# Substitutions in a minibinder against a Spirosoma Dabb family protein

The site on this Dabb family protein from Spirosoma posed a problem of mixed chemistry. Its largely helical surface interspersed nonpolar side chains with polar and charged ones, so the 85-residue minibinder had to cover the former without stripping the latter of water and leaving them unpaired.

Target sequence: MFVHTVFFWLHHPESQDDHTALRAGLETLKAVTEITTVYIGTPAETRRPVIDHSYDFALTLVFADQAAHDVYQTHPVHLAFVDKCAHLWQRVQIYDAVS

Starting binder: SLERLLERVRREYREVESEDELENYLVELRERISAEQFVAAVRAIMAEGKMSKDAIMDAYIRAMQRYYAREAARGGGGGSAAASQ

The two are predicted to dock like this:
Amino acid sequence: MFVHTVFFWLHHPESQDDHTALRAGLETLKAVTEITTVYIGTPAETRRPVIDHSYDFALTLVFADQAAHDVYQTHPVHLAFVDKCAHLWQRVQIYDAVS
Amino acid sequence: SLERLLERVRREYREVESEDELENYLVELRERISAEQFVAAVRAIMAEGKMSKDAIMDAYIRAMQRYYAREAARGGGGGSAAASQ
């Protein structure tokens, strides 16, 4: 498996409209057939020094392999998501893992 | 036609020599064409193999942030982020 996890920090984390817009954009990624699992979340209530809860959205995408992830990277749905939503965030952090 | 647009984009992209130049090109291109045409153009640029897909994605994200900041400034009349653009 190839697991692609992205954390998003919004420019305006207090803006409900921006939260709604980013959430809606992330939901469109479910149309990409190469993705086996889509998880969209917000920070849990857990607090420890090692827990970073400063992000606004977490996205986890599970792919069967790296080839499926490569198809996703240039997929029209993914590129349309970037076109529509990239202005909403100030920062992203990505972690890619294999199993 | 989309085909003629993509041929022009590929030709113009051949003159792009850095990630910063790509970012500038994409901001200006986004102004001239529809979002659907623009996504097709970015896909065509990625297929050229000249720059890495990662570099193109980084430039693309920055270009969209700049494009929307310009749109907000025009529509908001010097507005803040709260100008409801």

All structures and outcomes were computed by a structure prediction model, and none came from an assay.

In the starting model, binder helices 3 and 4 lay against the target from Thr74 to Trp89, while Arg30 on helix 2 formed a salt bridge with target Asp83. Each round altered the baseline, meaning the best design up to that point. In what follows, residues numbered 70 and above are the target's, and lower numbers are the binder's.

## Helix 4 and the middle of the site

In round 1, our model suggested that Met57Ala greatly hindered recognition of the target. Met57, on helix 4, had packed against target His78 and Val82, whereas alanine made no stable contact. A methyl group was probably too short to cover this patch. The baseline was retained.

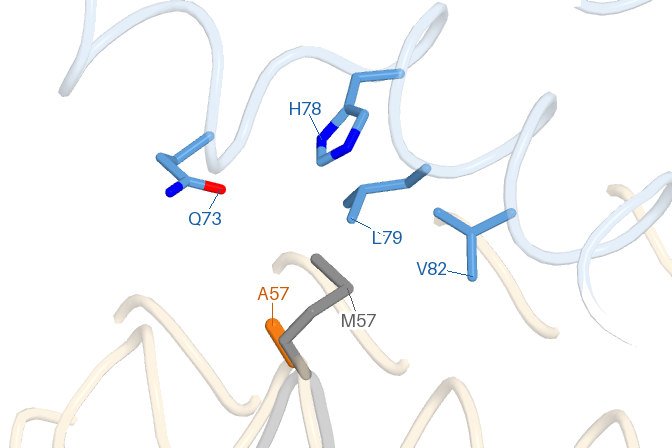
Met57Ala near target His78 and Val82, with the old side chain in gray, the new one in orange and target residues in blue. These views use one predicted model apiece and draw its polar contacts as dashes; a bond that most other predictions lack is treated as absent in the text.

Given Arg30Lys, Ile61Asn and Tyr68Ile, the round 2 variant was expected to fall far short of the baseline in binding. Besides the Arg30 salt bridge, these positions had supplied Ile61's packing on target Ala86 and Trp89, and Tyr68's contact with His87 and hydrogen bond to the Asp83 backbone. The variant could not be placed confidently on the target, and no single substitution could be blamed.

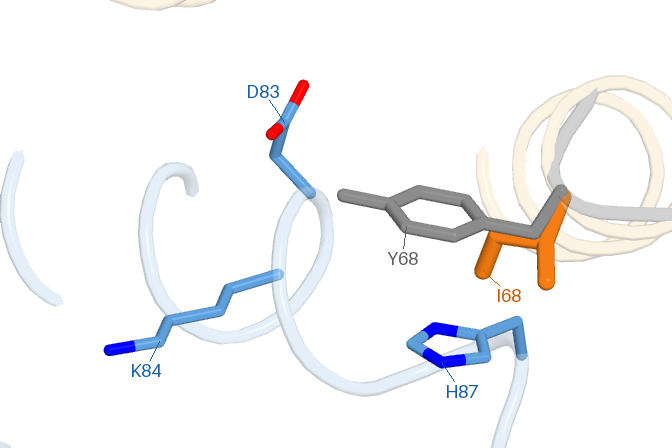
Tyr68Ile, superimposed on the baseline's pose, near target Asp83, Lys84 and His87.

Due to Met64Lys in round 3, the predicted interaction was severely undermined. Met64, on helix 4, had packed against target Asp83. Lysine might seem a natural partner for that acid, yet the model found no reliable arrangement for the complex. The position may have been too enclosed to accommodate a charged amine.

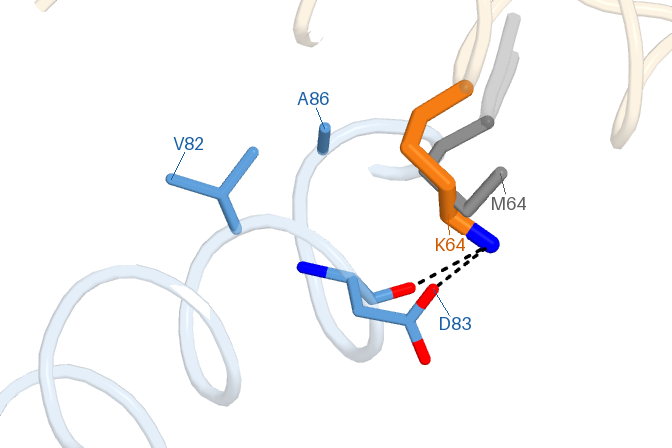
Met64Lys near target Val82, Asp83 and Ala86.

## Helix 3 and the body of the binder

Round 4 modeled Phe in place of Met46 (Met46Phe), which appeared to enhance binding. Both side chains packed against target Thr74 and Leu79, although the rigid ring may have covered them more effectively. The contacts alone did not explain the gain, since binder Val42, Lys53 and Ile61 lost touch with Leu79, Thr74 and Trp89, respectively. Met46Phe was carried forward.

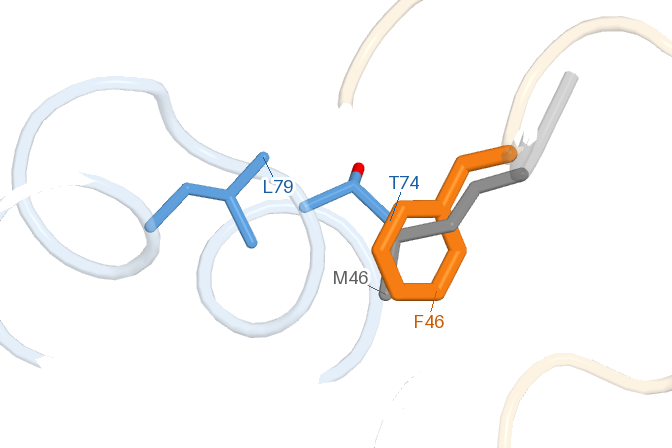
Met46Phe beside target Thr74 and Leu79.

Upon Phe38Met in round 5, the complex was predicted to form more readily. Either residue at this helix 3 position only grazed target Asp83. Elsewhere, Val39 gained contact with target Pro76, Val42 with Leu79 and Met57 with His78, while Ile61 left Ala86. The benefit was probably indirect, with the flexible methionine letting the helices settle differently. Phe38Met joined the baseline.

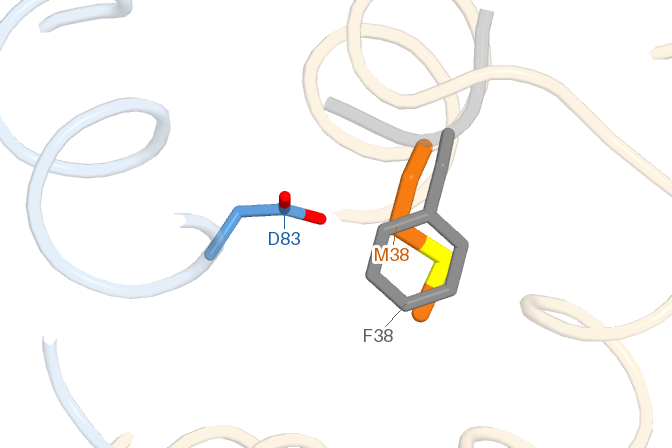
Phe38Met near target Asp83.

By the model's reckoning, the Val39Phe variant of round 6 was a weaker binder than the baseline. Valine had fitted against target Pro76, Leu79 and Ala80. Phenylalanine gave up Pro76 and reached Asp83, bringing a ring with no hydrogen-bond donor against an acid, which may have been costly.

Other contacts also changed. Binder Ile61 and Met64 gained Val82, and Arg43 bonded to the Thr74 backbone, but Phe46 lost Leu79, Tyr60 lost Asp83, and Gln65 lost its bond to the Trp89 backbone. Valine was kept.

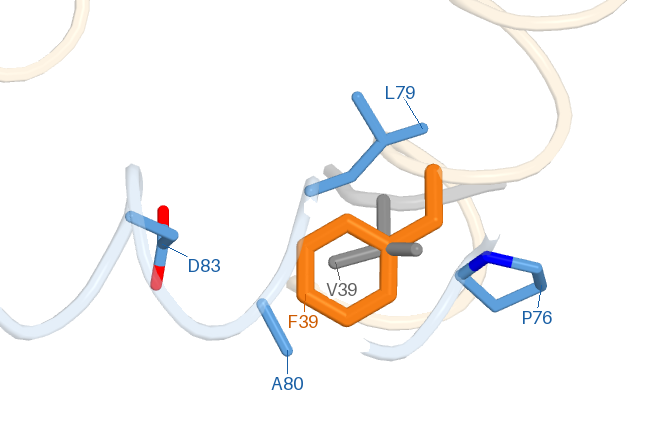
Val39Phe among target Pro76, Leu79, Ala80 and Asp83.

In round 7, our model suggested that Arg8Glu did not appreciably affect recognition. Neither residue at this helix 1 position made lasting contact with the target, which presumably explained why a charge reversal was tolerated. It was not adopted.

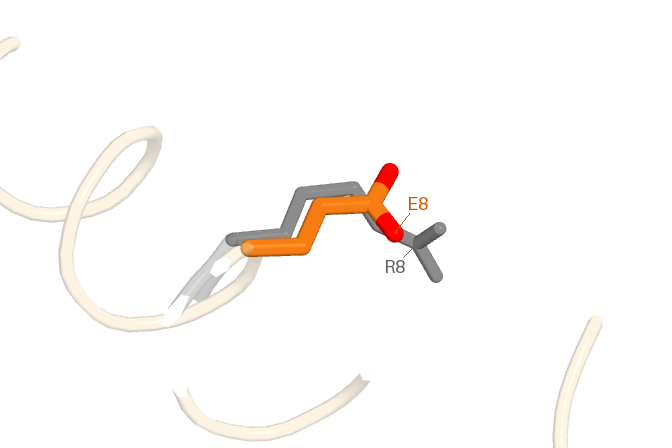
Arg8Glu, with no target residue close enough to be drawn.

## The rim of the interface

Given Phe46Tyr, Ile61Phe and Tyr68Gln, the round 8 variant was expected to bind far less well than the baseline. Tyr46 kept target Thr74 but lost Leu79, possibly because a hydroxyl suited that nonpolar neighborhood poorly. Phe61 packed on Val82 and Trp89, while Gln68 kept His87 and bonded to the Asp83 backbone. Arg43 also bonded to the Thr74 backbone. The added contacts did not prevent the decline, whose source remained unresolved.

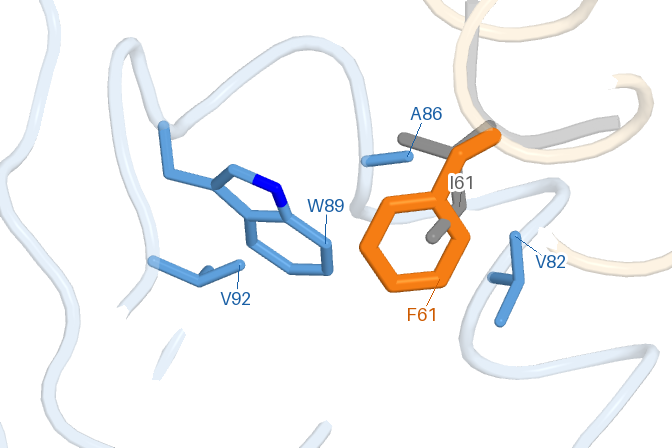
Ile61Phe near target Val82, Ala86 and Trp89.

Due to Met57Tyr in round 9, the computed interaction was weakened. Tyrosine preserved methionine's packing on target His78, reached Gln73, and hydrogen-bonded to both His78 and the Gln73 backbone. Arg43 again bonded to the Thr74 backbone. The contacts therefore did not account for the loss. Together with round 1, the result suggested that methionine's combination of length and flexibility suited this position, and it was retained.

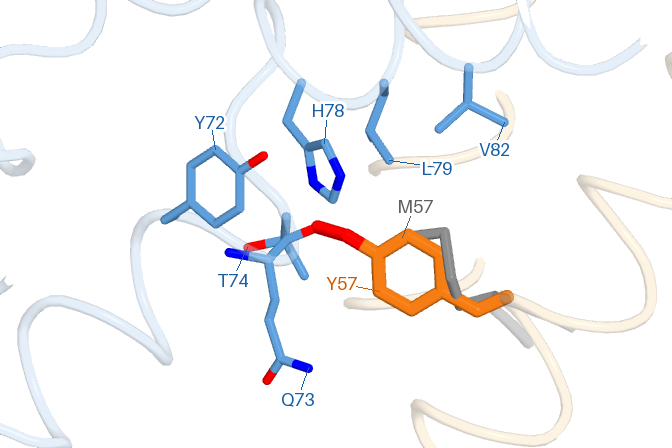
Met57Tyr near target Gln73, His78 and Val82.

Round 10 modeled Tyr68Glu, which appeared to leave binding essentially unaffected. Glutamate packed against target His87 as tyrosine had, so this contact on helix 4 did not seem to require an aromatic ring. Tyrosine stayed in the baseline.

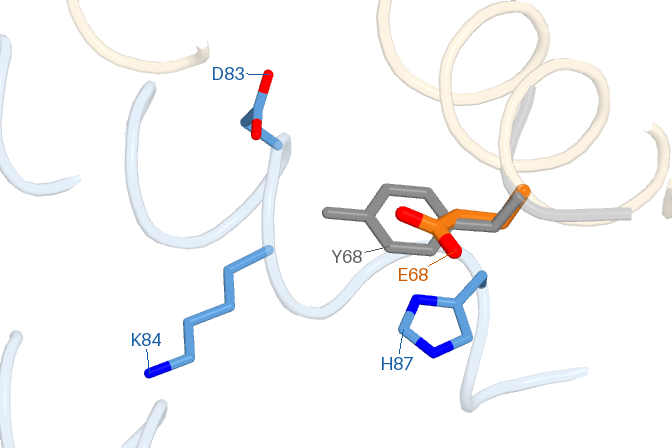
Tyr68Glu near target Asp83, Lys84 and His87.

Upon Ala35Tyr in round 11, the complex was predicted to form less readily. Alanine, on helix 3, had only brushed target Asp83. Tyrosine packed against Lys84, and binder Tyr68 gained a hydrogen bond to Asp83. These additions did not explain the decline, although the bulky ring may have crowded the edge of the interface. Alanine was kept.

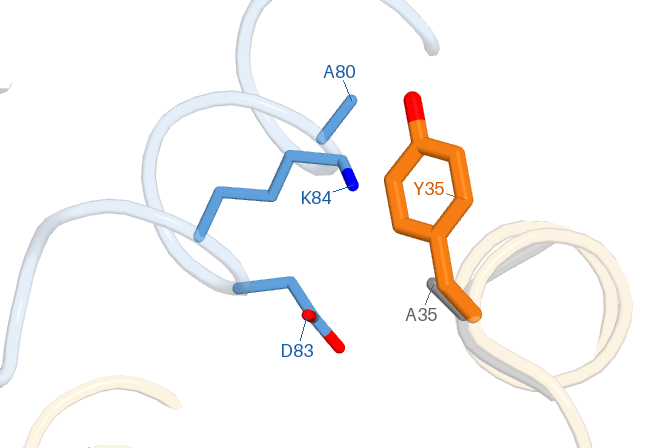
Ala35Tyr near target Ala80, Asp83 and Lys84.

By the model's reckoning, the round 12 variant, carrying Glu7Ala, Arg8Glu and Lys53Ala, was about as good a binder as the baseline. Neither the helix 1 positions nor position 53 on helix 4 engaged the target steadily before or after, consistent with Lys53 having left Thr74 in round 4. The substitutions were not carried forward.

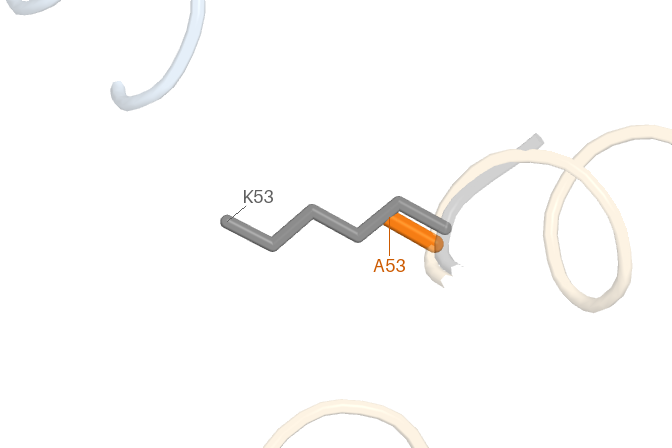
Lys53Ala, with no target residue near enough to be drawn.

In round 13, our model suggested that Tyr60His, Gln65Met and Tyr68Phe together greatly hindered recognition. His60 still packed on target Leu79 and Val82, but lost tyrosine's contact with Asp83 and its hydrogen bond to the Leu79 backbone. Met65 touched Trp89, giving up glutamine's bonds to the Ala86 and Trp89 backbones and its packing on Ala86 and His87. Phe68 kept His87. The lost backbone bonds were a plausible cause, though no substitution was isolated.

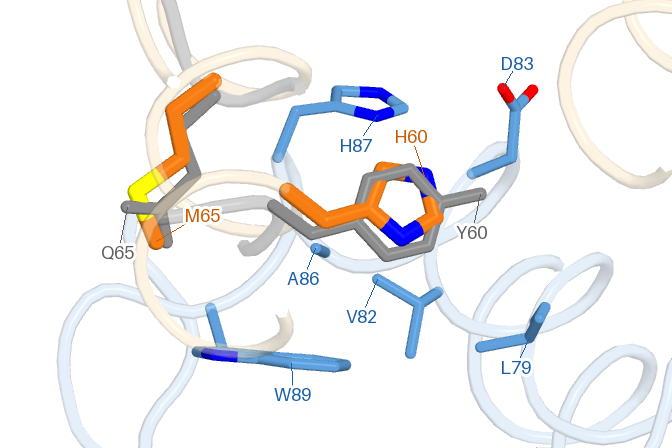
Tyr60His and Gln65Met near target Leu79, Val82, Ala86 and Trp89.

Given Arg43Ala, the round 14 variant was expected to roughly equal the baseline in binding. Arginine, on helix 3, had packed on target Pro76 and Leu79, whereas alanine scarcely reached Leu79. The binder shifted on the target, which may have compensated. Arg43 thus seemed dispensable despite its contacts, but it stayed in the baseline.

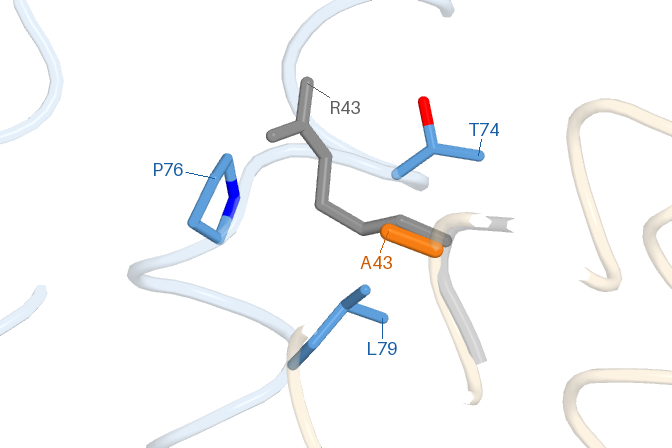
Arg43Ala near target Thr74, Pro76 and Leu79.

## The surface around target Leu79 and Asp83

Due to Val39Tyr, Lys53Met and Tyr68Arg in round 15, the predicted interaction was reinforced. Tyr39 left target Pro76, kept Leu79 and Ala80, and both packed against and hydrogen-bonded to Asp83. Met53 reached Asp70 and Gln73, where lysine had made no stable contact. Arg68 kept His87 and engaged Asp83 through packing, a backbone hydrogen bond and a salt bridge.

The binder shifted, and the surrounding contacts changed as they had with Val39Phe. Unlike phenylalanine, however, tyrosine offered the acid a hydroxyl. Better pairing of Asp83 was therefore a reasonable explanation, although credit could not be divided among the substitutions. All three entered the baseline.

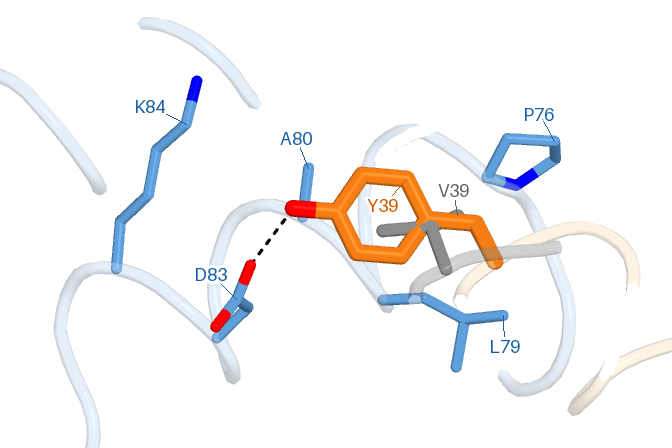
Val39Tyr among target Pro76, Leu79, Ala80 and Asp83.

Round 16 modeled Tyr39Val, Val42Tyr and Met57His, which together appeared to impair binding severely. Val39 regained target Pro76 but surrendered Asp83 and the hydrogen bond to it. Tyr42 added Thr74 to its contact with Leu79, while His57 only grazed Gln73, His78 and Val82 where methionine had packed on His78. The binder moved, and Arg68 stopped packing against Asp83. Any of these changes could have contributed, and the baseline stood.

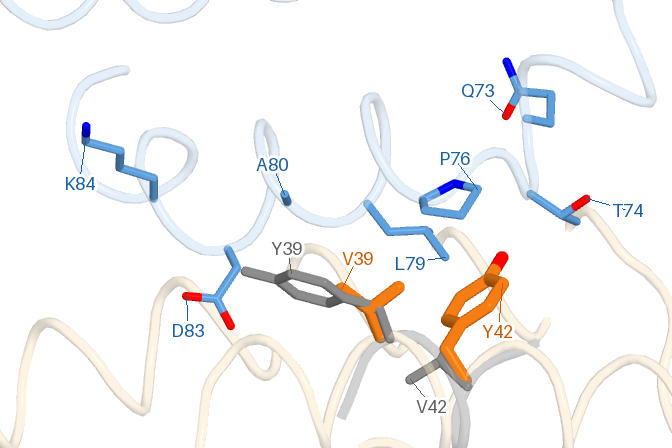
Tyr39Val and Val42Tyr near target Thr74, Pro76, Leu79 and Asp83.

Upon Tyr60Ile, Gln65Phe and Arg68Met in round 17, the complex was predicted to form far less readily. The original helix 4 side chains had hydrogen-bonded to the backbones of target Leu79, Ala86 and Asp83, respectively, and Arg68 had supplied a salt bridge. Their nonpolar replacements could provide none of this, which may explain why no dependable pose emerged. Their separate effects were unknown.

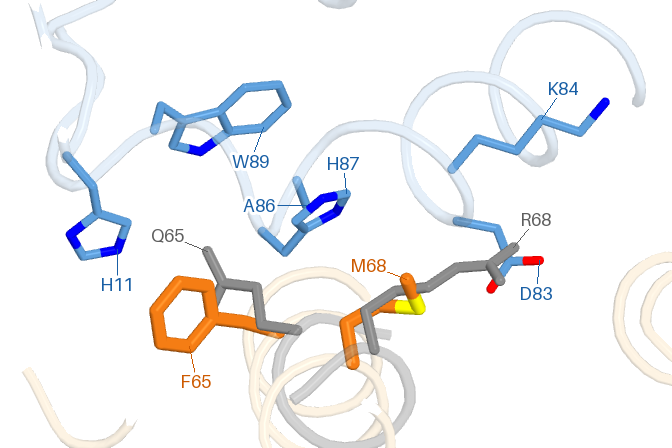
Gln65Phe and Arg68Met near target Asp83, Ala86, His87 and Trp89.

By the model's reckoning, the Ala35Tyr variant of round 18 was a weaker binder than the baseline. In this background, tyrosine merely skimmed target Asp83, as alanine did, so the contacts offered no explanation. The agreement with round 11 suggested that the position had little room for a large ring.

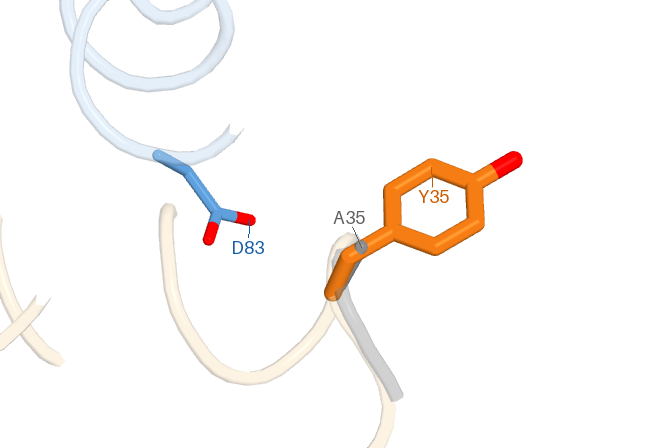
Ala35Tyr near target Asp83.

In round 19, our model suggested that Tyr60Asp greatly hindered recognition. Tyr60 had packed on target Leu79 and Val82 while hydrogen-bonding to the Leu79 backbone, and without it the binder could not be positioned with confidence. Aspartate removed both the ring and the hydroxyl, and probably put a negative charge beside nonpolar residues and the acidic Asp83. Tyrosine was retained.

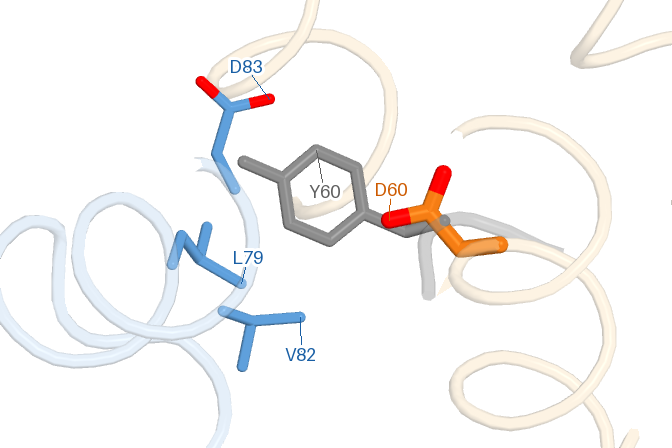
Tyr60Asp near target Leu79, Val82 and Asp83.

## What the predictions favored at this site

The best design came from round 15 and carried Phe38Met, Val39Tyr, Met46Phe, Lys53Met and Tyr68Arg. It was predicted to bind far better than the starting design, with a confidently modeled interface.

Best binder: SLERLLERVRREYREVESEDELENYLVELRERISAEQMYAAVRAIFAEGKMSMDAIMDAYIRAMQRYRAREAARGGGGGSAAASQ

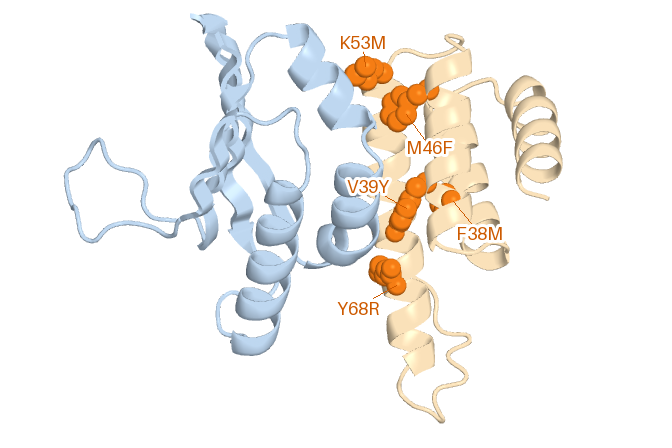
The whole final complex, with the target in pale blue, the binder in pale orange and the side chains that differ from the start as orange spheres.

The predictions favored nonpolar cover over the target's Thr74, His78, Leu79 and Val82. Single substitutions supported phenylalanine at binder position 46, methionine at 57 and 64, and tyrosine at 60, whose hydroxyl could also bond to the target backbone. Methionine at 38 appeared to help indirectly. Val42 and Ile61 completed the packing, although neither was tested alone.

Around that patch, the predictions favored hydrogen-bond donors and positive charge, with Arg30, Tyr39 and Arg68 directed at target Asp83 and Gln65 at the Ala86 backbone. Met53 extended the contact to Asp70 and Gln73. Support for these choices came only from combined substitutions, and position 68 had earlier tolerated glutamate. Arg43 and the tested helix 1 positions appeared to matter little.

The predictions disfavored aspartate at 60, lysine at 64, alanine or tyrosine at 57, tyrosine at 35, and a ring lacking a hydroxyl at 39. Additional contacts were not sufficient in themselves, since several variants gained them and were still predicted to bind less well.